The target is a DNA-binding helix-turn-helix protein from *Bifidobacterium*; the sequence used may be one domain of it.

Target sequence: MIESKLTTTKEQAMSLKSMIEKRHTTQTQLAQKSGIPQPTISEYVTGKRPVSNMTVGTALKLMEALNTKKIHDLM

The starting binder is a nanobody, numbered here sequentially along its chain rather than by an antibody scheme: QVQLQESGGGLVQPGGSLRLSCAASGTTISSNTMGWYRQAPGKERELVASILPSGFEFYAESVEGRFTISRDNVKNTLYLQMNSLKPEDTAMYYCRDDNSGSWGQGTQVTVSS

This is the structural model for those sequences.
């Protein structure tokens, strides 16, 4: 019964991780293509940085680099 | 200092079209992430469309296929072409420079039968 509170951030991080894997790319390659520092991408993927705090500019850069127009693919 | 001035709003019937303009000074819009936002009465301001310096465009699901964001880099002006307008599109529309965080004063769009 204590588990449900922890799943939201974990699920969001897995969506970005899943997109990186689906596109057959790496965090380093995503950083190079998007211009977002690889440590910042790592923090989104691991859940250390909530994707809900992402600026519009950062979100669009990641979407462009991952070839998606669906913002929920990052979340 | 960044200044953004919206224009082109008005009253239009459902199914109609409008083109909004945002004249910018103090910034170069082709180098920035630019966006259109709207705020309907009693609602929070929401992102409608945005464009990266690269030309990558984003649209909210509610306007996808009906609205087109564009820019004229010579005139330093951002546009929103709005087609097939619905009563639900009624709002104050704002231009934003995401890099500076600057907002325009807004232009009213009213879609009424």
């Amino acid at each position: 019964m204590i588990e449900s509170k922890l799943t939201t951030t974990k699920e969001q991080a897995m969506s970005l991780k899943s997109m990186i894997e689906k596109r057959h790319t790496t965090q380093t390659q995503l950083a190079q293509k998007s211009g977002i520092p690889q440590p910042t991408i790592s923090e989104y993927v691991t859940g250390k940085r909530p994707v809900s705090n992402m600026t519009v500019g950062t979100a669009l850069k990641l979407m462009e680099a991952l070839n998606t127009k669906k913002i929920h693919d990052l979340m | 200092q960044v200044q953004l001035q919206e224009s082109g709003g008005g009253l239009v019937q459902p199914g109609g079209s409008l083109r909004l303009s945002c004249a910018a000074s103090g910034t170069t819009i082709s180098s920035n992430t630019m966006g259109w936002y709207r705020q309907a009465p009693g609602k929070e301001r929401e992102l409608v469309a945005s464009i990266l310096p690269s030309g990558f465009e984003f649209y909210a699901e509610s306007v996808e296929g009906r609205f087109t964001i564009s820019r004229d880099n010579v005139k330093n002006t951002l546009y929103l072409q709005m087609n097939s307008l619905k009563p639900e599109d009624t709002a104050m529309y704002y231009c934003r420079d995401d890099n500076s965080g600057s907002w325009g004063q807004g232009t009213q769009v009213t879609v009424s039968s």

All structures described here, and the effects of all mutations, were computed with a structure prediction model, not measured.

Trial 1 introduced F56M, in CDR2 of the nanobody. It came out far behind the baseline, here the starting design, in the prediction. Phe56 had packed against the target's Leu60, Met63, Glu64 and Lys69, which line a helix and the start of the loop after it. With Met56 the model no longer settled on a confident placement of the binder, so its new contacts can't be read. Methionine is greasy but has no aromatic ring, and that loss probably mattered. The starting design remained the baseline.

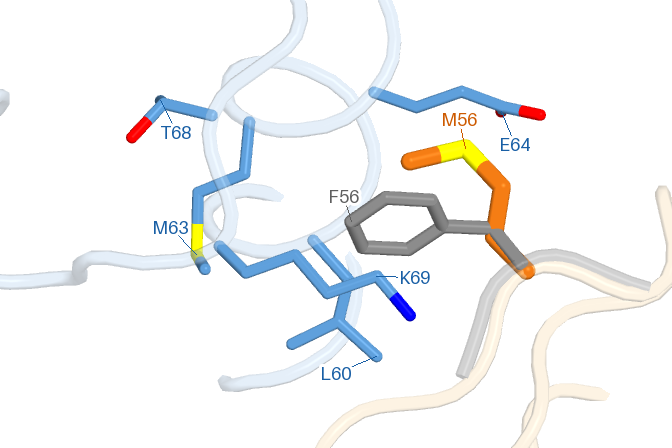
F56M in CDR2, with the old side chain in gray, the new one in orange and the target's Leu60, Met63, Glu64, Thr68 and Lys69 in blue. In every panel, a dashed line is a polar contact in that particular model; the discussion ignores those that don't recur across predictions.

Trial 2 paired two mutations, F56Y in CDR2 and D98F in CDR3. Together they were predicted to impair binding severely. In the baseline, Phe56 made the packing contacts just described, while the Asp98 side chain hydrogen-bonded to the backbone of the target's Gly57. The pair left no reliable pose to inspect. Phenylalanine can't make a side-chain hydrogen bond, so D98F gave up that interaction, but the trial can't say which mutation did the damage. Neither was kept.

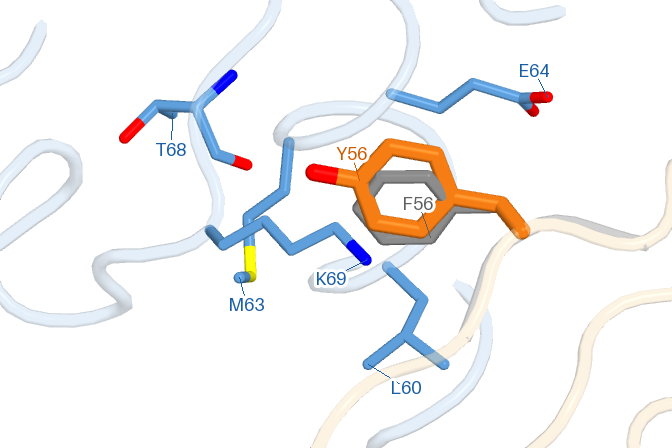
F56Y, one of the two mutations in this trial, beside the target's Leu60, Met63, Glu64, Thr68 and Lys69.

Trial 3 introduced S50W, at the start of CDR2. The prediction put it far behind the baseline. Ser50 is small and made only marginal contact with the target's Val56 and Leu60. Tryptophan is far bulkier, and once it was there the model lost confidence in how the two proteins met. A likely reason is that this close-set spot had no room for so large a side chain. Ser50 stayed.

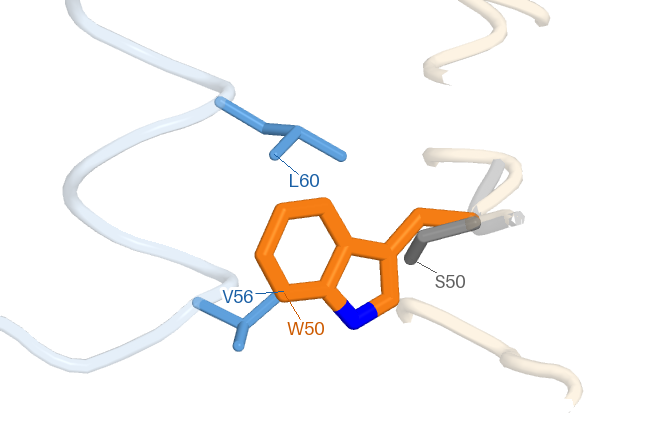
S50W near the target's Val56 and Leu60.

Trial 4 introduced F56W, again in CDR2. It came out ahead in the prediction and became the new baseline. Trp56 packed on the target's Met63, Glu64 and Lys69, though no longer on Leu60. Contacts elsewhere thinned too: the binder's Leu47 left Val56, Leu52 left Lys61, and Asp98 lost its hydrogen bond to the Gly57 backbone. The gain therefore doesn't come from a longer list of contacts. The larger aromatic surface of tryptophan may have made up for those losses.

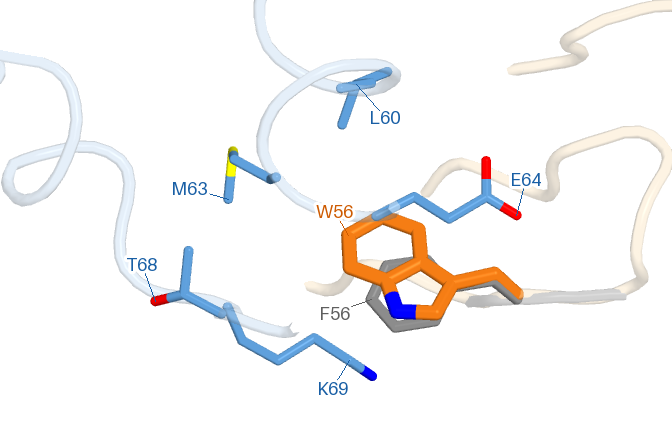
F56W with the target's Leu60, Met63, Glu64, Thr68 and Lys69.

Trial 5 introduced T33V, in CDR1. It came out level with the baseline in the prediction. In the Trp56 design, Thr33 only grazed the target's Leu60 and Lys61, and Val33 did the same. The two side chains are similar in size, and exchanging a hydroxyl for a methyl group seems to matter little where contact is so light. The mutation was not carried forward, so Thr33 remained.

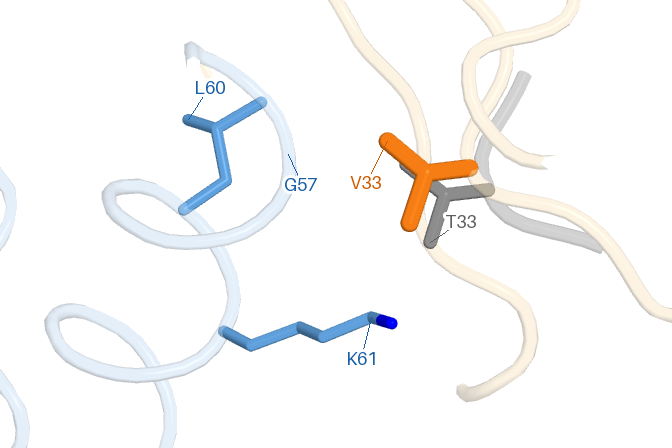
T33V beside the target's Gly57, Leu60 and Lys61.

Trial 6 introduced W56Y, in CDR2. It was predicted to impair binding by a wide margin. Yet Tyr56 kept the packing of Trp56 on the target's Met63, Glu64 and Lys69, and its side chain added a hydrogen bond to the backbone of Thr68. The listed contacts thus fail to explain the drop. Tyrosine does offer a smaller aromatic surface than tryptophan, which may be part of the answer. Trp56 was retained.

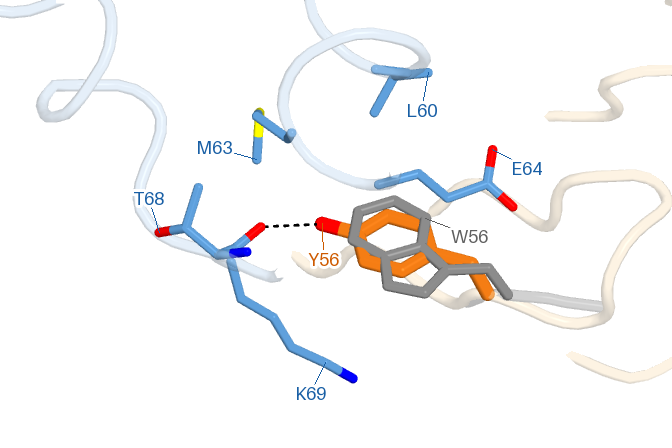
W56Y with the target's Leu60, Met63, Glu64, Thr68 and Lys69.

Trial 7 introduced W56E at the same CDR2 position. The prediction placed it far behind the baseline. Glutamate replaced a broad aromatic side chain with a small, negatively charged one, and no trustworthy pose came out. Although the target's Lys69 is nearby and positively charged, Glu64 is there too and carries the same charge as the newcomer. Losing the aromatic packing probably outweighed any attraction to the lysine. Trp56 stayed in place.

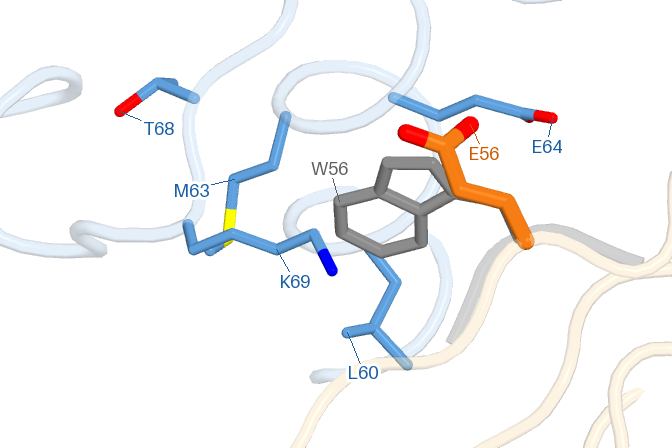
W56E with the target's Leu60, Met63, Glu64, Thr68 and Lys69.

Trial 8 introduced L52N, in CDR2. It came out far behind in the prediction. Leu52 had packed on the target's Leu60 and on the side chain of Glu64. Asparagine is close to leucine in size but polar, and the model could not place the altered binder with confidence. The likeliest reading is that a polar group is a poor partner for Leu60. The baseline kept Leu52.

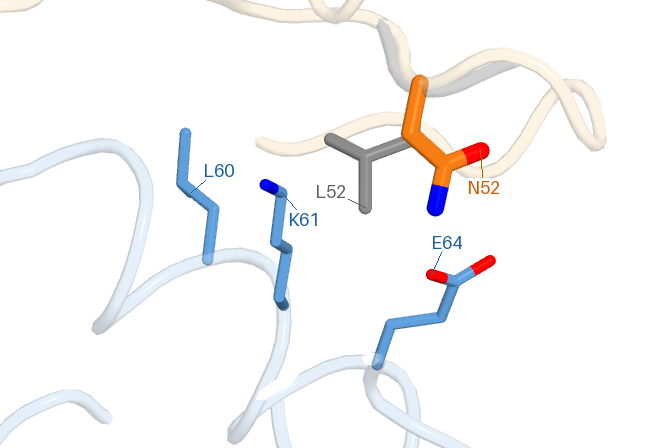
L52N beside the target's Leu60, Lys61 and Glu64.

Trial 9 combined W56Y and E57D, neighbors in CDR2. The pair was predicted to impair binding, though by less than W56Y had alone. Tyr56 packed on the target's Leu60, Met63, Glu64 and Lys69 and hydrogen-bonded through its side chain to the Thr68 backbone. Residue 57 kept its backbone hydrogen bond to Lys69, and Asp57 added a salt bridge to that lysine. The binder's Thr33, Leu47 and Leu52 also regained contact with Gly57, Val56 and Lys61 respectively. Even so, this richer set of contacts fell short of the baseline, and the contacts don't show why. E57D may have softened the cost of Tyr56, but it was never tried beside Trp56. Neither mutation was adopted.

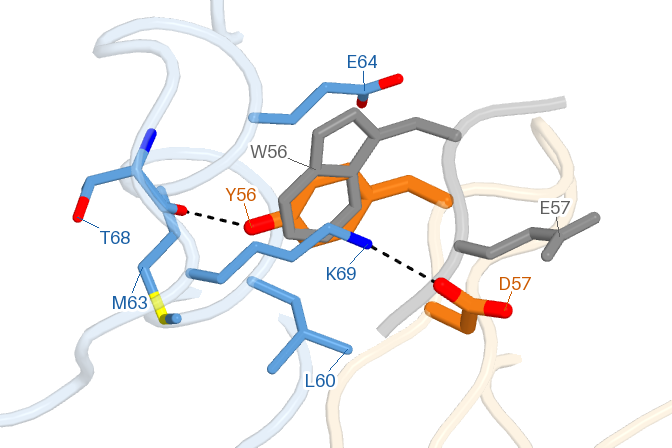
W56Y and E57D with the target's Leu60, Met63, Glu64, Thr68 and Lys69.

Trial 10 introduced F58V, toward the end of CDR2. It came out far behind the baseline in the prediction. Phe58 had packed on the target's Leu60 and Met63, two hydrophobic residues. Valine is also hydrophobic but much smaller and without a ring, and the modelled complex lost its well-defined arrangement. Too little surface to cover those two residues is a reasonable explanation. Phe58 was kept.

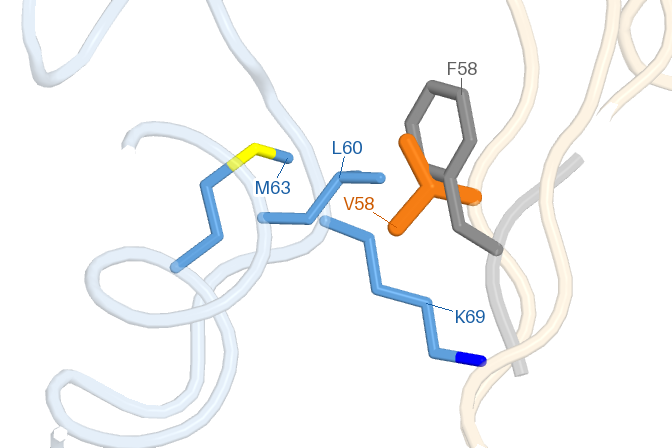
F58V with the target's Leu60, Met63 and Lys69.

Trial 11 introduced T33E, in CDR1. It was predicted to impair binding severely. Thr33 sat lightly against the target's Leu60 and Lys61. A glutamate might have been expected to pair with the lysine, but the prediction gave no dependable pose in which to look for such a contact. Placing a negative charge beside Leu60 may have cost more than Lys61 could repay. Thr33 stayed.

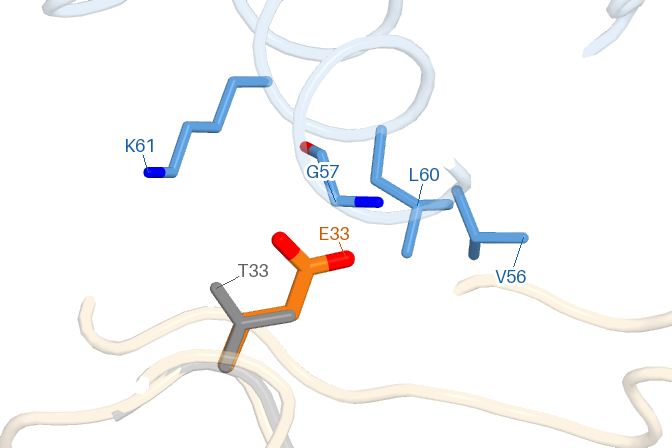
T33E with the target's Val56, Gly57, Leu60 and Lys61.

Trial 12 introduced F58W, in CDR2. It came out ahead of the baseline in the prediction and replaced it. Phe58 had packed on the target's Leu60 and Met63. Trp58 held both contacts, extended its packing to Lys69, and hydrogen-bonded through its side chain to that residue's backbone. Tryptophan combines a larger aromatic surface with a polar N–H group, and the gain plausibly reflects both. Later trials therefore carried Trp56 and Trp58 together.

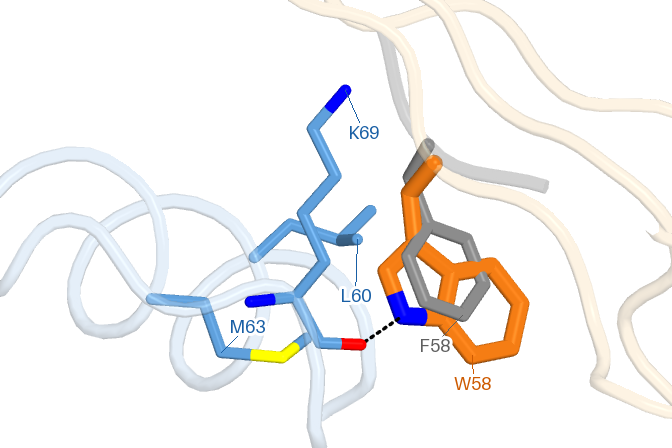
F58W with the target's Leu60, Met63 and Lys69.

Trial 13 introduced L52Y, in CDR2. The prediction put it far behind the baseline. Leu52 was still packing on the target's Leu60 and Glu64. Tyrosine is larger and brings a hydroxyl group, and with it the model found no arrangement it could support. The added bulk probably did not fit beside the helix. Leu52 was retained.

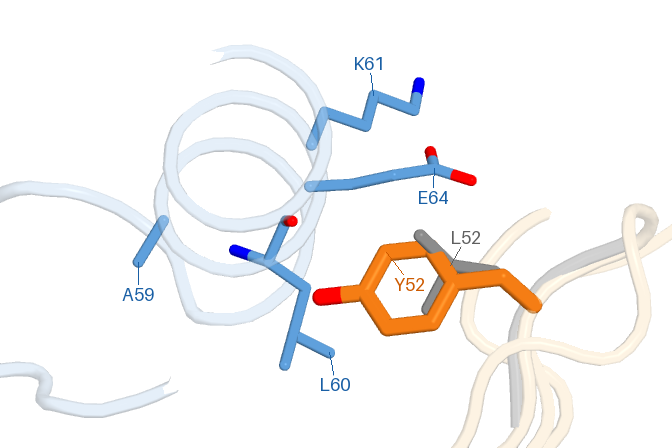
L52Y with the target's Ala59, Leu60, Lys61 and Glu64.

Trial 14 introduced I29V, in CDR1. It made essentially no difference in the prediction. Neither Ile29 nor Val29 held a steady contact with the target, and the two side chains differ by a single methylene group. A small hydrophobic exchange away from the interface would be expected to have little effect. The baseline kept Ile29.

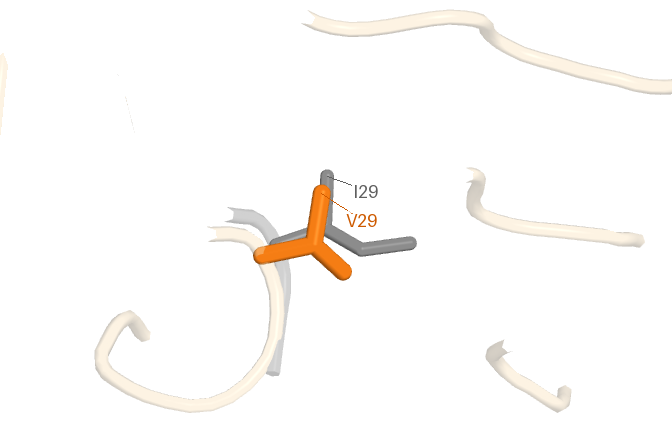
I29V in CDR1, with no target residue close enough to be drawn.

Trial 15 introduced W56R, in CDR2. It was predicted to impair binding by a large margin. Trp56 had packed on the target's Met63, Glu64 and Lys69. Arginine could in principle pair with Glu64, but it would also bring positive charge close to Lys69, and it lacks the aromatic surface. No confident pose emerged. Like glutamate before it, arginine seems to have been a poor substitute for a ring here. Trp56 remained.

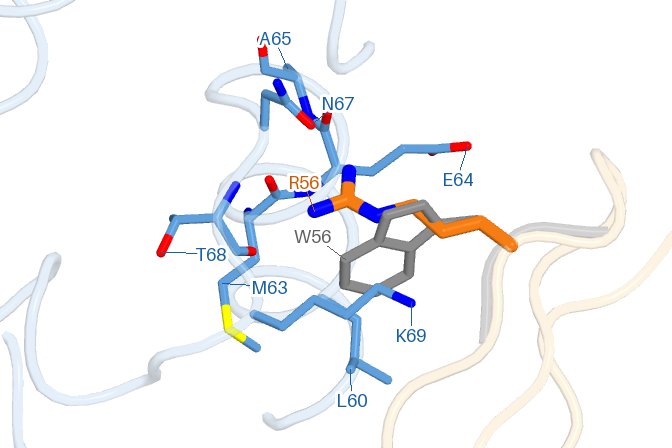
W56R with the target's Leu60, Met63, Glu64, Ala65, Asn67, Thr68 and Lys69.

Trial 16 introduced S54V, in CDR2. It came out far behind in the prediction. Ser54 had formed a hydrogen bond with the target's Glu64. Valine's hydrocarbon side chain can't replace that bond, and the predicted placement of the binder became unreliable. Leaving the charged Glu64 without its polar partner is the probable cause. Ser54 stayed.

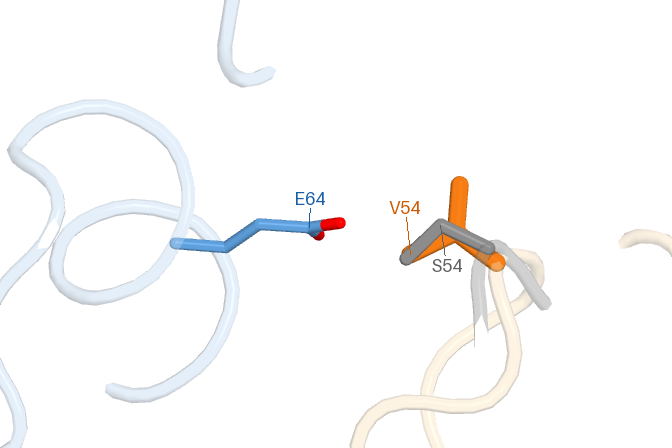
S54V beside the target's Glu64.

Trial 17 combined D98E and N99D, adjacent in CDR3. Together they came out ahead in the prediction and became the baseline. Asp98 had only skimmed the target's Gly57, and Asn99 had no steady contact. Afterward Glu98 packed against Val56 and Asp99 formed a salt bridge with Lys61. The new pairing of opposite charges may account for much of the gain, but the two mutations were not separated, so neither can be given the credit.

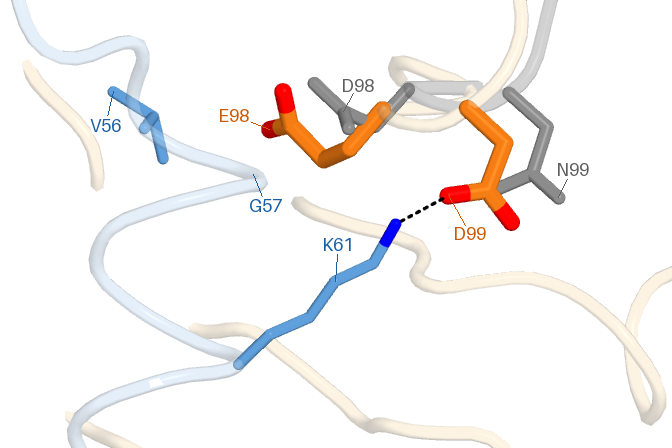
D98E and N99D with the target's Val56, Gly57 and Lys61.

The best design overall was this last one, carrying F56W, F58W, D98E and N99D. It was predicted to bind far better than the starting nanobody, with moderate confidence in the modelled interface: QVQLQESGGGLVQPGGSLRLSCAASGTTISSNTMGWYRQAPGKERELVASILPSGWEWYAESVEGRFTISRDNVKNTLYLQMNSLKPEDTAMYYCRDEDSGSWGQGTQVTVSS

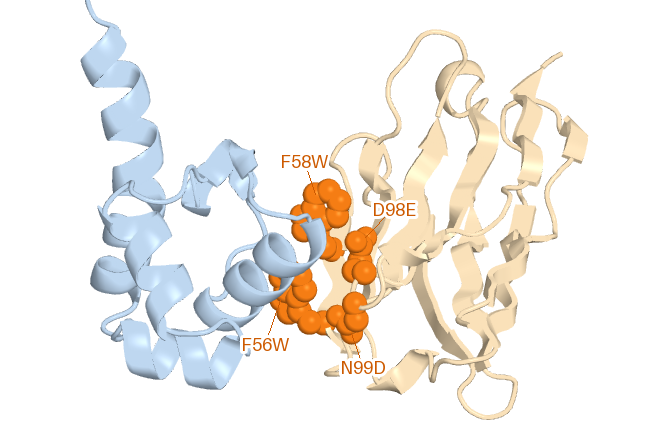
The whole final complex, with the target in pale blue, the binder in pale orange and the side chains that differ from the start as orange spheres.

For this target, the predictions favor a binder that covers the hydrophobic Leu60 and Met63 while satisfying the charged residues around them. CDR2 carries most of that work. Positions 56 and 58 favored tryptophan over phenylalanine. At 56, methionine, glutamate and arginine all fared badly, and tyrosine fell behind tryptophan even with good contacts, for reasons the contacts leave open. At 58, the small side chain of valine fared badly. Position 52 favored leucine over both polar asparagine and bulkier tyrosine. Position 50 favored a small serine over tryptophan, and position 54 favored a serine that can hydrogen-bond to Glu64. In CDR1, position 33 tolerated threonine or valine but not glutamate. In CDR3, acidic residues at 98 and 99 look favorable near Lys61, though they were tested only as a pair. What to avoid, then, is charge or lost aromatic surface at 56, shrinkage at 58, bulk at 50, and the loss of the polar group at 54.